Mutations in a minibinder designed against a SnoaL-like domain

The target was a SnoaL-like domain from Actinoalloteichus.

Target sequence: MTGRPMWTLPLTLLLAAGTLAGCTGATDAAPDRGGSAESGPGDASESPDDGAAADVAAPAAAYVTAVAEGDLDGLVDAFDPDGEVIDVTRRIAGHDAIRAWADREVIGGSLAVLEVMPTSDGQELLVHWAPAGSDGWQARYRFTFESDRIAVADLQYA

Starting binder sequence: SEEEMKEIIEKLREILENEGKDEAMEYIRDEFKEHYPDEELDEIYDQAFEDLKEILEDYLDDEDPDDEEFEKNISNFLKKLKWRLKRVEEEQQ

The two are predicted to dock like this:
């Protein structure tokens, strides 16, 4: 047995990892045609999942909104100055590190909130996260809140 | 592709069960290094290995592991690692 399946075809792997096919629904038949969101309420047309977003507590909502708007300053400002991100196992602590991480790995992506669950010290979101150019994956973001800001954003695979 | 992902996951599980965690991690490193060999990417590999190690250890430590959850976690890990490696390569052009 060669032990080398089709992994040696990097172009194919690129297509598999970057396709739009299945992560956000099979068809684009829905909302773009509804372009009625021009009236411009405060959060018009940025999230494909409006219902779940309504239950997101304000500090986590600032994060979600910042991602939707591509707002790096807003994303960083959602965190306490001593706040941190835990990206699976990687600890990213403080505004400077969070800014560098978000600029490289978050801004430009798509974040859809699928479920909202309260926790004793914050809120946990089931999300679909798709960094720029990817069809993404589901993840669990557990936000710990302190003084109306995010103290910890613990980002795990779902 | 999805089929390539399934084949990698199937091979990874076989190595994990027959040879162990370190050999499974080396298999993934070798597969990705074949396509993303740049030494400037080594820090990303090292960080990703900690994520992979956690997935493999959880699978091995569970007396009744959930194969579907394992495959999902590995699939998501592989997608994220590939995205990170590709992102840095594009910045270094």
């Amino acid at each position: 047995m060669t032990g080398r399946p089709m992994w040696t075809l990097p172009l194919t792997l690129l297509l598999a990892a970057g396709t739009l096919a299945g992560c956000t629904g099979a068809t684009d038949a829905a909302p773009d045609r509804g372009g009625s969101a021009e009236s411009g309420p405060g959060d018009a047309s940025e999230s494909p999942d409006d219902g779940a977003a309504a239950d997101v507590a304000a500090p986590a909502a600032a994060y979600v909104t910042a991602v939707a708007e591509g707002d790096l300053d807003g994303l960083v400002d959602a965190f306490d100055p001593d706040g941190e991100v835990i990206d699976v196992t990687r600890r990213i602590a403080g505004h400077d590190a969070i800014r560098a991480w978000a600029d490289r790995e978050v801004i430009g992506g798509s974040l859809a909130v699928l479920e909202v669950m309260p926790t004793s010290d914050g809120q946990e979101l089931l999300v679909h996260w798709a960094p720029a150019g990817s069809d993404g994956w589901q993840a669990r973001y557990r936000f710990t809140f302190e003084s109306d800001r995010i103290a910890v954003a613990d980002l795990q695979y779902a | 592709s999805e089929e390539e992902m399934k084949e990698i996951i199937e091979k990874l599980r076989e190595i994990l069960e027959n040879e162990g965690k370190d050999e499974a991690m080396e298999y993934i490193r070798d597969e990705f290094k074949e396509h993303y060999p740049d030494e400037e990417l080594d820090e990303i590999y090292d960080q990703a290995f900690e994520d992979l190690k956690e997935i493999l250890e959880d699978y091995l430590d569970d007396e009744d592991p959930d194969d579907e959850e394992f495959e999902k976690n590995i699939s998501n890990f592989l997608k994220k690692l590939k995205w990170r490696l590709k992102r840095v390569e594009e910045e270094q052009q």

All structures and binding outcomes described here were predicted from models of the target and binder together, and none was measured.

The first design introduced K11E in helix 1 of the binder, where the lysine had no consistent contact with the target. The K11E variant was predicted to bind about as well as the starting design, which remained the running best. The glutamate only grazed target M6, so the charge reversal probably lay too far out to matter.

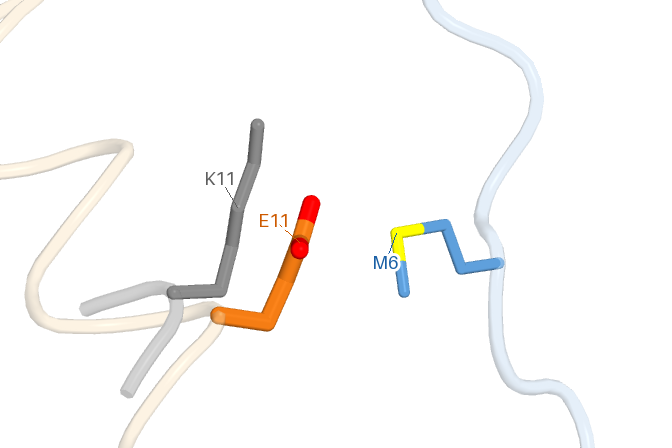
K11E near target M6, with the old side chain in gray, the new one in orange and target residues in blue. Only one of the repeated predictions is pictured each time, with dashes for its possible hydrogen bonds; the discussion ignores those that don't recur across predictions.

The next design combined F32H in helix 2 with K80L in helix 4. F32 had rested against target W7, while K80 had formed a salt bridge with target D87, contacted W137 and sat near the like-charged R90. After F32H/K80L, the predicted affinity was far lower, and both mutations were dropped. The binder could not be placed reliably, so no new contacts could be assigned. Leucine cannot form a salt bridge and histidine is more polar than phenylalanine, but either change, or both, could have been responsible.

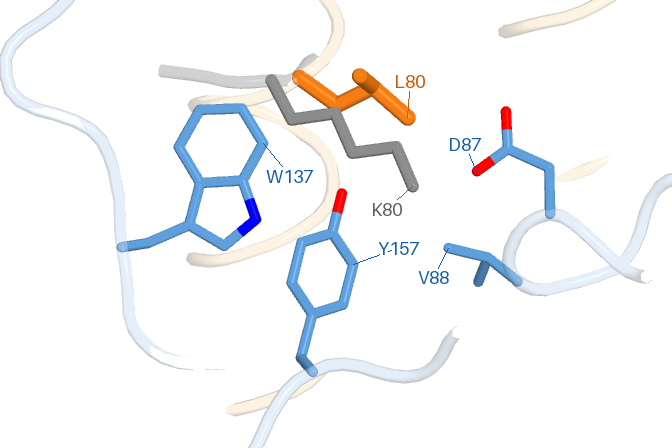
K80L with target D87, V88, W137 and Y157.

E2T/E7Q removed two negative charges from helix 1. E2 had made no lasting contact, and E7 had only brushed target M6. Following E2T/E7Q, the modeled complex was more stable, and this design became the running best. T2 stayed clear of the target, while Q7 settled against M6. The binder also moved, bringing its L78 onto target W7 and its E50 away from target T89. A neutral side chain may have suited the nonpolar methionine better, although the two mutations were not separated.

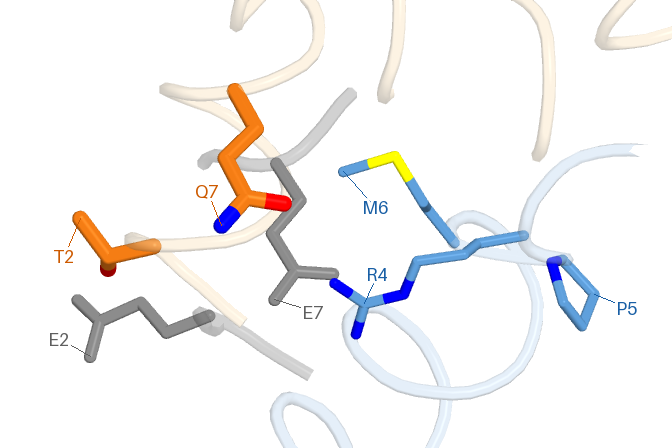
E2T/E7Q beside target R4, P5 and M6.

N76A shortened a helix 4 residue that lay against target W137 and Y157. The N76A variant was predicted to bind better and was carried forward. Alanine kept both aromatic neighbors, and binder K79 gained a salt bridge to target D135, while binder L78 left target W7. A small, nonpolar, helix-favoring residue probably fitted against these rings more easily than a polar amide.

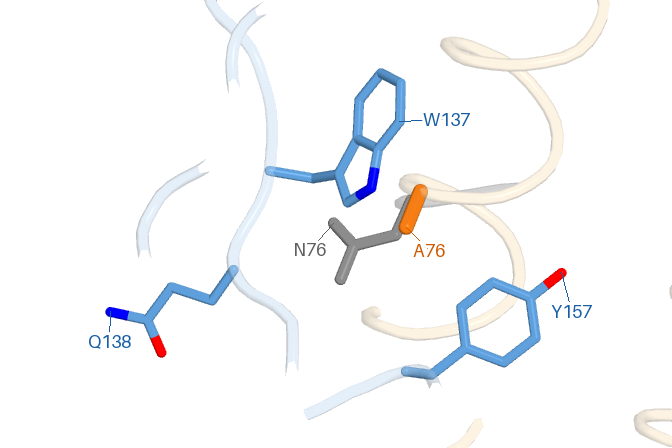
N76A with target W137, Q138 and Y157.

Y27F removed the hydroxyl from a helix 2 residue with no regular target contact. After Y27F, the computed affinity was about the same, and the running best was retained. In a shifted arrangement, F27 met target W7, and binder E4, F32 and K82 reached target L13, L11 and L15, respectively. Binder H35 and K82 lost W7, so the new contacts appeared merely to replace old ones.

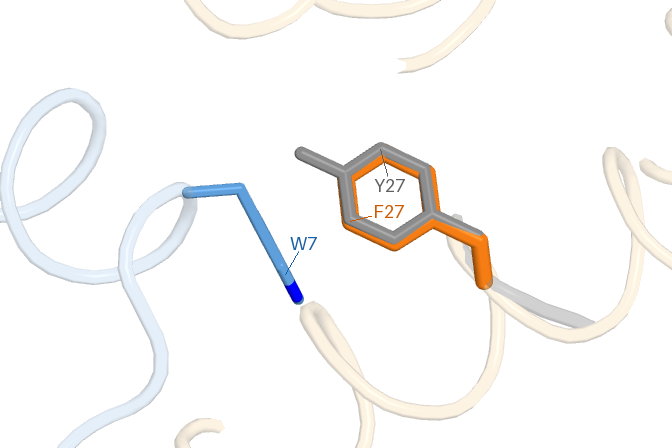
Y27F near target W7, with the old binder superimposed on the new pose.

H35R altered a helix 2 histidine that had hydrogen-bonded to the backbone of target R4 and leaned on R4 and W7. Following H35R, the complex was predicted to be about equally stable, and the mutation was not kept. Arginine only skimmed target W7 and T8, suggesting that the histidine's contacts had contributed little.

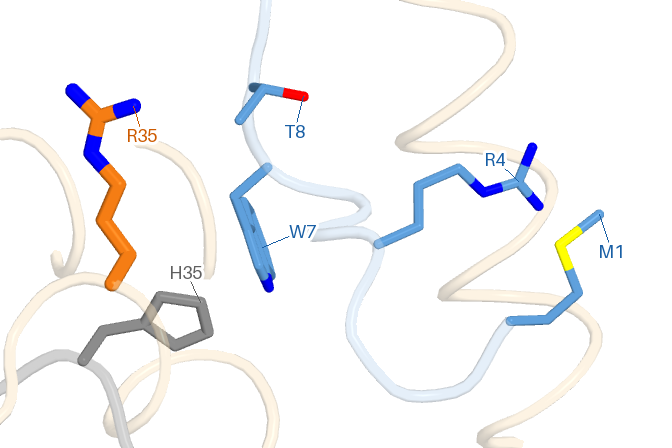
H35R with target M1, R4, W7 and T8.

K82V/W83I placed two branched hydrophobic residues in helix 4. K82 had touched target W7, while W83 had covered target E105 and P131 and hydrogen-bonded to the A132 backbone. The K82V/W83I variant showed no clear gain or loss in predicted binding and was set aside. V82 met target L15, and I83 lay along target P131, G133 and S134 without the hydrogen bond. As the binder repositioned, helices 1 and 2 traded contacts with target M6 and W7 for contacts with L11. These replacements may have offset what the tryptophan had supplied.

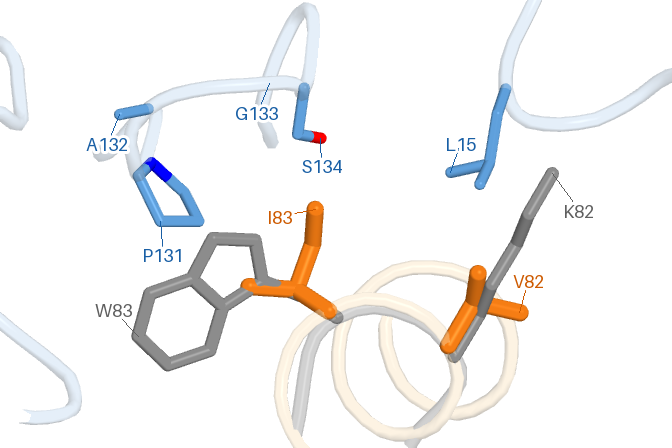
K82V/W83I with target L15 and P131 to S134, with the old binder superimposed on the new pose.

D30E/K80H paired a conservative change at a noncontacting helix 2 position with replacement of the lysine that paired with target D87, touched W137 and lay near R90. After D30E/K80H, the predicted affinity was higher, making this the running best. E30 remained off the interface, whereas H80 lay against target W137 and Y157 and hydrogen-bonded to Y157. The binder shifted and gave up the D87 salt bridge, along with links from its E4, H35 and R84 to target M6, W7 and E105, respectively. Histidine plausibly suited the aromatic pair and eased repulsion from R90, although a contribution from D30E could not be excluded. Loss of the D87 salt bridge alone therefore seemed unlikely to explain the F32H/K80L result.

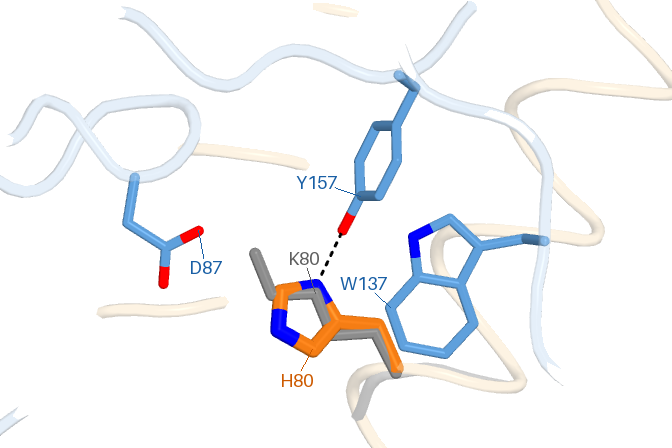
K80H with target D87, W137 and Y157, with the old binder superimposed on the new pose.

I8V trimmed a helix 1 residue that by then had no persistent target contact. Following I8V, the stability of the modeled complex was essentially unchanged, and isoleucine was retained. The binder moved, but valine also stayed off the target, consistent with the lack of effect.

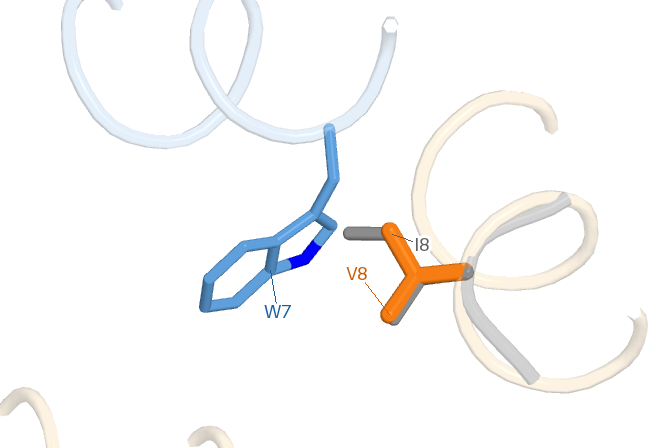
I8V near target W7, with the old binder superimposed on the new pose.

N73Q lengthened a helix 4 side chain that rested on target Y157. The N73Q variant was predicted to bind much like the running best and was not adopted. Glutamine instead contacted target A158 and hydrogen-bonded to its backbone, while a shift brought binder H35 against target T8. A hydrogen bond at the end of the target chain may have been worth no more than the contact it replaced.

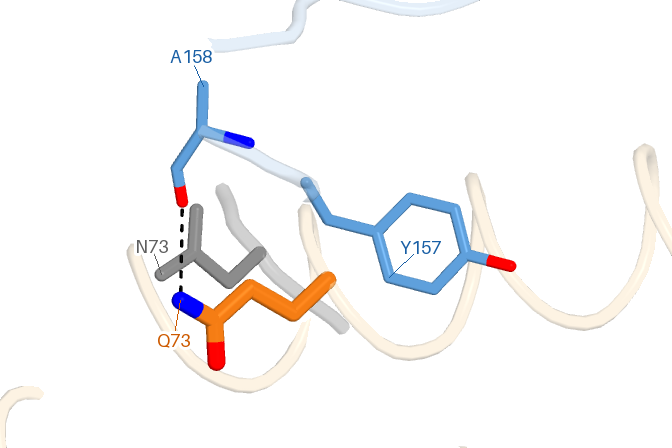
N73Q with target Y157 and A158.

E63P put proline into a binder loop, at a position that did not engage the target. After E63P, the expected affinity was about the same, and the running best stood. Proline made no contact either, and although the binder's placement changed, any stiffening of the loop brought no evident benefit.

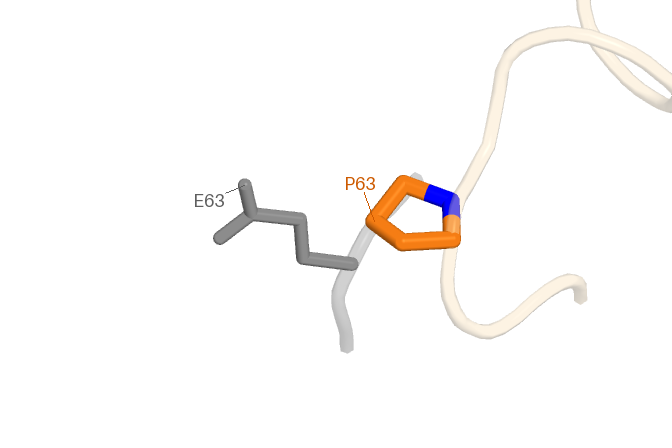
E63P, with no target residue close enough to be drawn.

F32M/A76Q changed the helix 2 phenylalanine, which no longer touched the target, and the alanine facing target W137 and Y157. Following F32M/A76Q, the predicted complex was far less stable, and the pair was discarded. M32 stayed off the target in a shifted complex, while Q76 kept both aromatic contacts and added a hydrogen bond to the target Q138 backbone. Glutamine may have crowded this site, in keeping with the advantage of alanine over asparagine. However, both large losses involved F32, so disturbed packing within the binder was also possible.

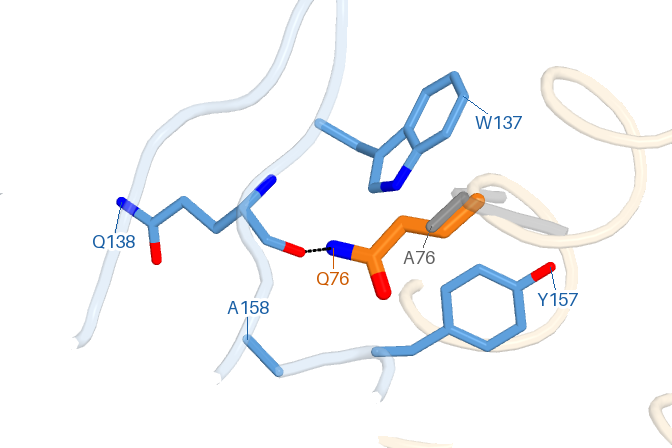
A76Q with target W137, Q138, Y157 and A158.

P37M replaced a binder loop proline that had no stable target contact. The P37M variant was predicted to bind worse and was dropped. The binder shifted, but methionine did not engage the target, so the contacts did not explain the loss. Proline may have helped to shape the loop after helix 2.

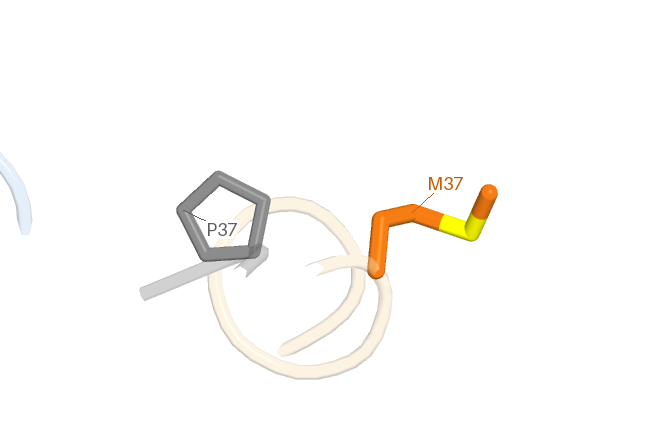
P37M, with the old binder superimposed on the new pose and no target residue close enough to be drawn.

H35N/K82S introduced smaller polar residues into helices 2 and 4. At this stage H35 only grazed target M6, and K82 had no regular partner. After H35N/K82S, the computed affinity was little changed, and neither mutation was kept. With the binder repositioned, N35 brushed target R4 and S82 remained free, suggesting that both positions were peripheral.

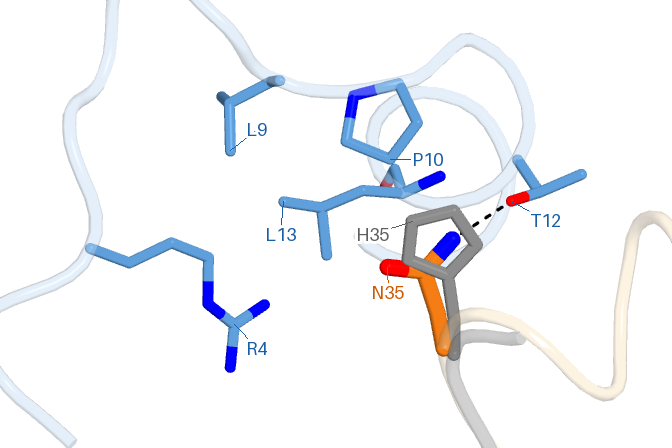
H35N with target R4, L9, P10, T12 and L13.

E4I/K82F made two charged residues in helices 1 and 4 hydrophobic, neither of which was then engaging the target. Following E4I/K82F, the modeled complex was about as stable as before, and the running best was unchanged. The arrangement shifted so that I4 met target P10 and L14, F82 met target L15 and G18, and binder I8 met target P10, L11 and L14. This leucine-rich N-terminal stretch of the target sat differently from design to design, and its apparent mobility may explain why the extra packing did not help.

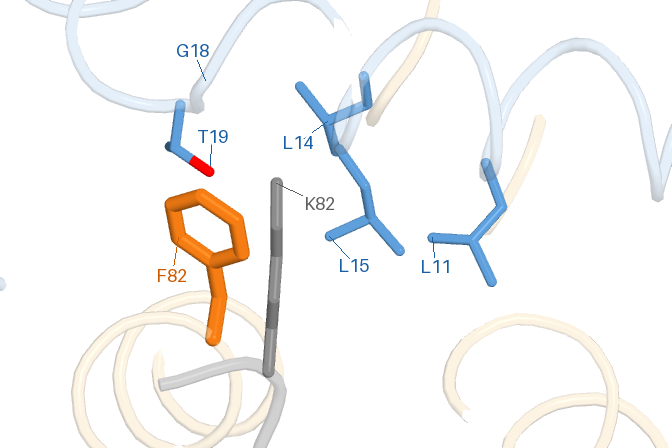
K82F with target L11, L14, L15, G18 and T19.

Q47E/E50K altered the charges on helix 3, where Q47 lay against target R90 and E50 lightly touched target T89. The Q47E/E50K variant was predicted to bind neither better nor worse and was not carried forward. Despite some movement of the binder, both residues kept the same partners. E47 formed no salt bridge with R90, which may be why the complementary charge brought no advantage.

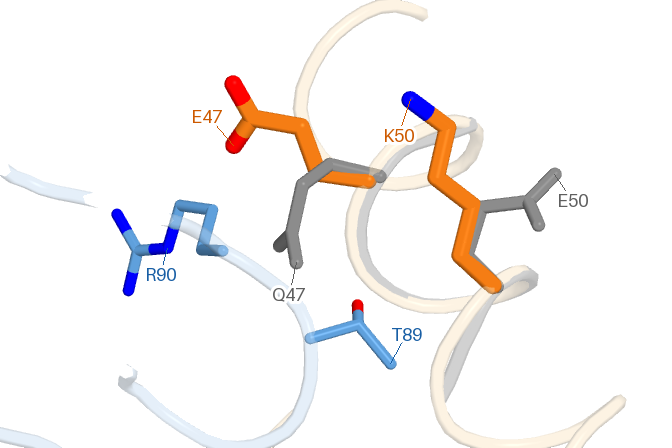
Q47E/E50K with target T89 and R90, with the old binder superimposed on the new pose.

Q47Y/W83Y placed tyrosine at the position beside target R90 and at the one that covered target E105 and P131 and bonded to the A132 backbone. After Q47Y/W83Y, the predicted affinity was about the same, and both mutations were set aside. Y47 stayed against R90, while Y83 contacted E105, P131 and A132 and hydrogen-bonded to the target R104 backbone instead. In the shifted complex, binder R84 formed salt bridges with target D87 and E105, and binder E4 bonded to the target M6 backbone. Tyrosine seemed an adequate substitute for tryptophan, but the added polar contacts yielded no net gain.

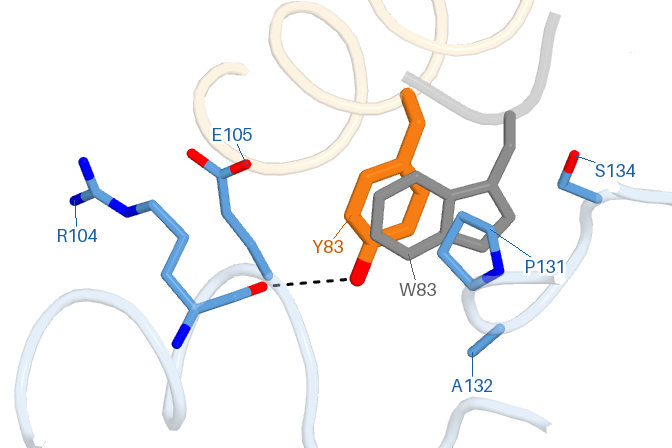
W83Y with target R104, E105, P131, A132 and S134.

H35K changed the helix 2 histidine that made only glancing contact with target M6. Following H35K, the complex was predicted to be about equally stable, and histidine was retained. The binder moved and lysine found no consistent partner, agreeing with the indifference to arginine and asparagine at this position.

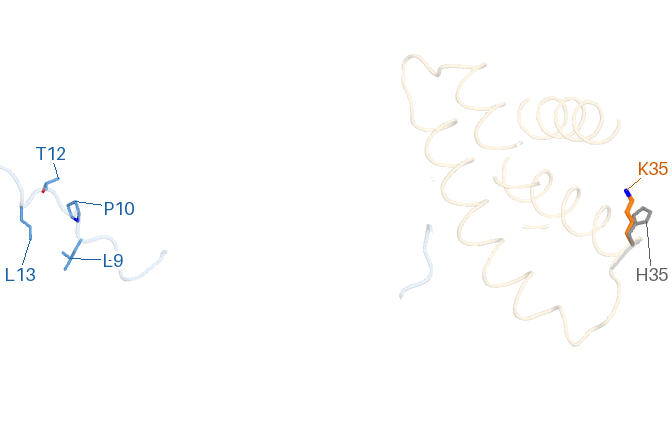
H35K with target L9, P10, T12 and L13.

The best design overall carried E2T/E7Q/D30E/N76A/K80H. It was predicted to bind far better than the starting design, with a confidently modeled interface.

Final binder sequence: STEEMKQIIEKLREILENEGKDEAMEYIREEFKEHYPDEELDEIYDQAFEDLKEILEDYLDDEDPDDEEFEKNISAFLKHLKWRLKRVEEEQQ

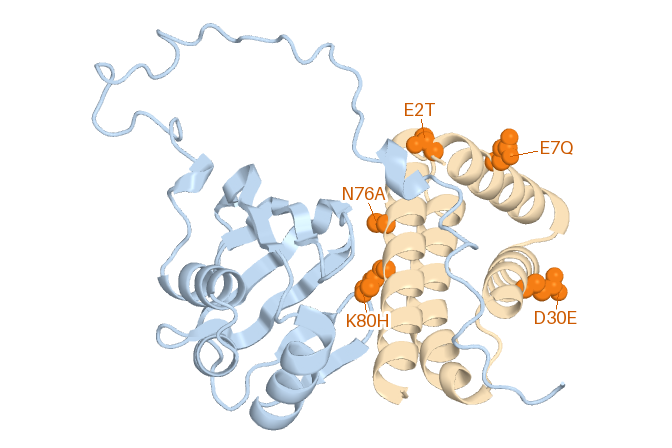
The whole final complex, with the target in pale blue, the binder in pale orange and side chains that differ from the start as orange spheres.

Overall, the predictions favored an interface built from binder helices 3 and 4 and centered on target W137 and Y157. This aromatic pair was best met by a small nonpolar residue at binder position 76 and, judging from a paired mutation, a hydrogen-bonding histidine at 80, with binder I55, N73, F77 and K79 packed around them. Position 83 offered a hydrophobic face to target P131, with tryptophan, tyrosine and isoleucine all tolerated in the combinations tried. Polar binder residues completed the modeled interface: D51 hydrogen-bonded to target T89, K72 to target Q138 and R87 to the target R104 backbone, while K79 and E91 formed salt bridges with target D135 and R104. Of these, none was mutated, so their individual importance remained untested.

The predictions also favored the T2/Q7 pair over the original glutamates, but gave no reward for added hydrophobic contact with the target's N-terminal stretch or for substitutions at binder positions 35, 47 and 82. They argued against replacing binder P37 with methionine and, less certainly because the mutations came in pairs, against replacing F32, placing leucine at 80 or putting a larger polar side chain at 76.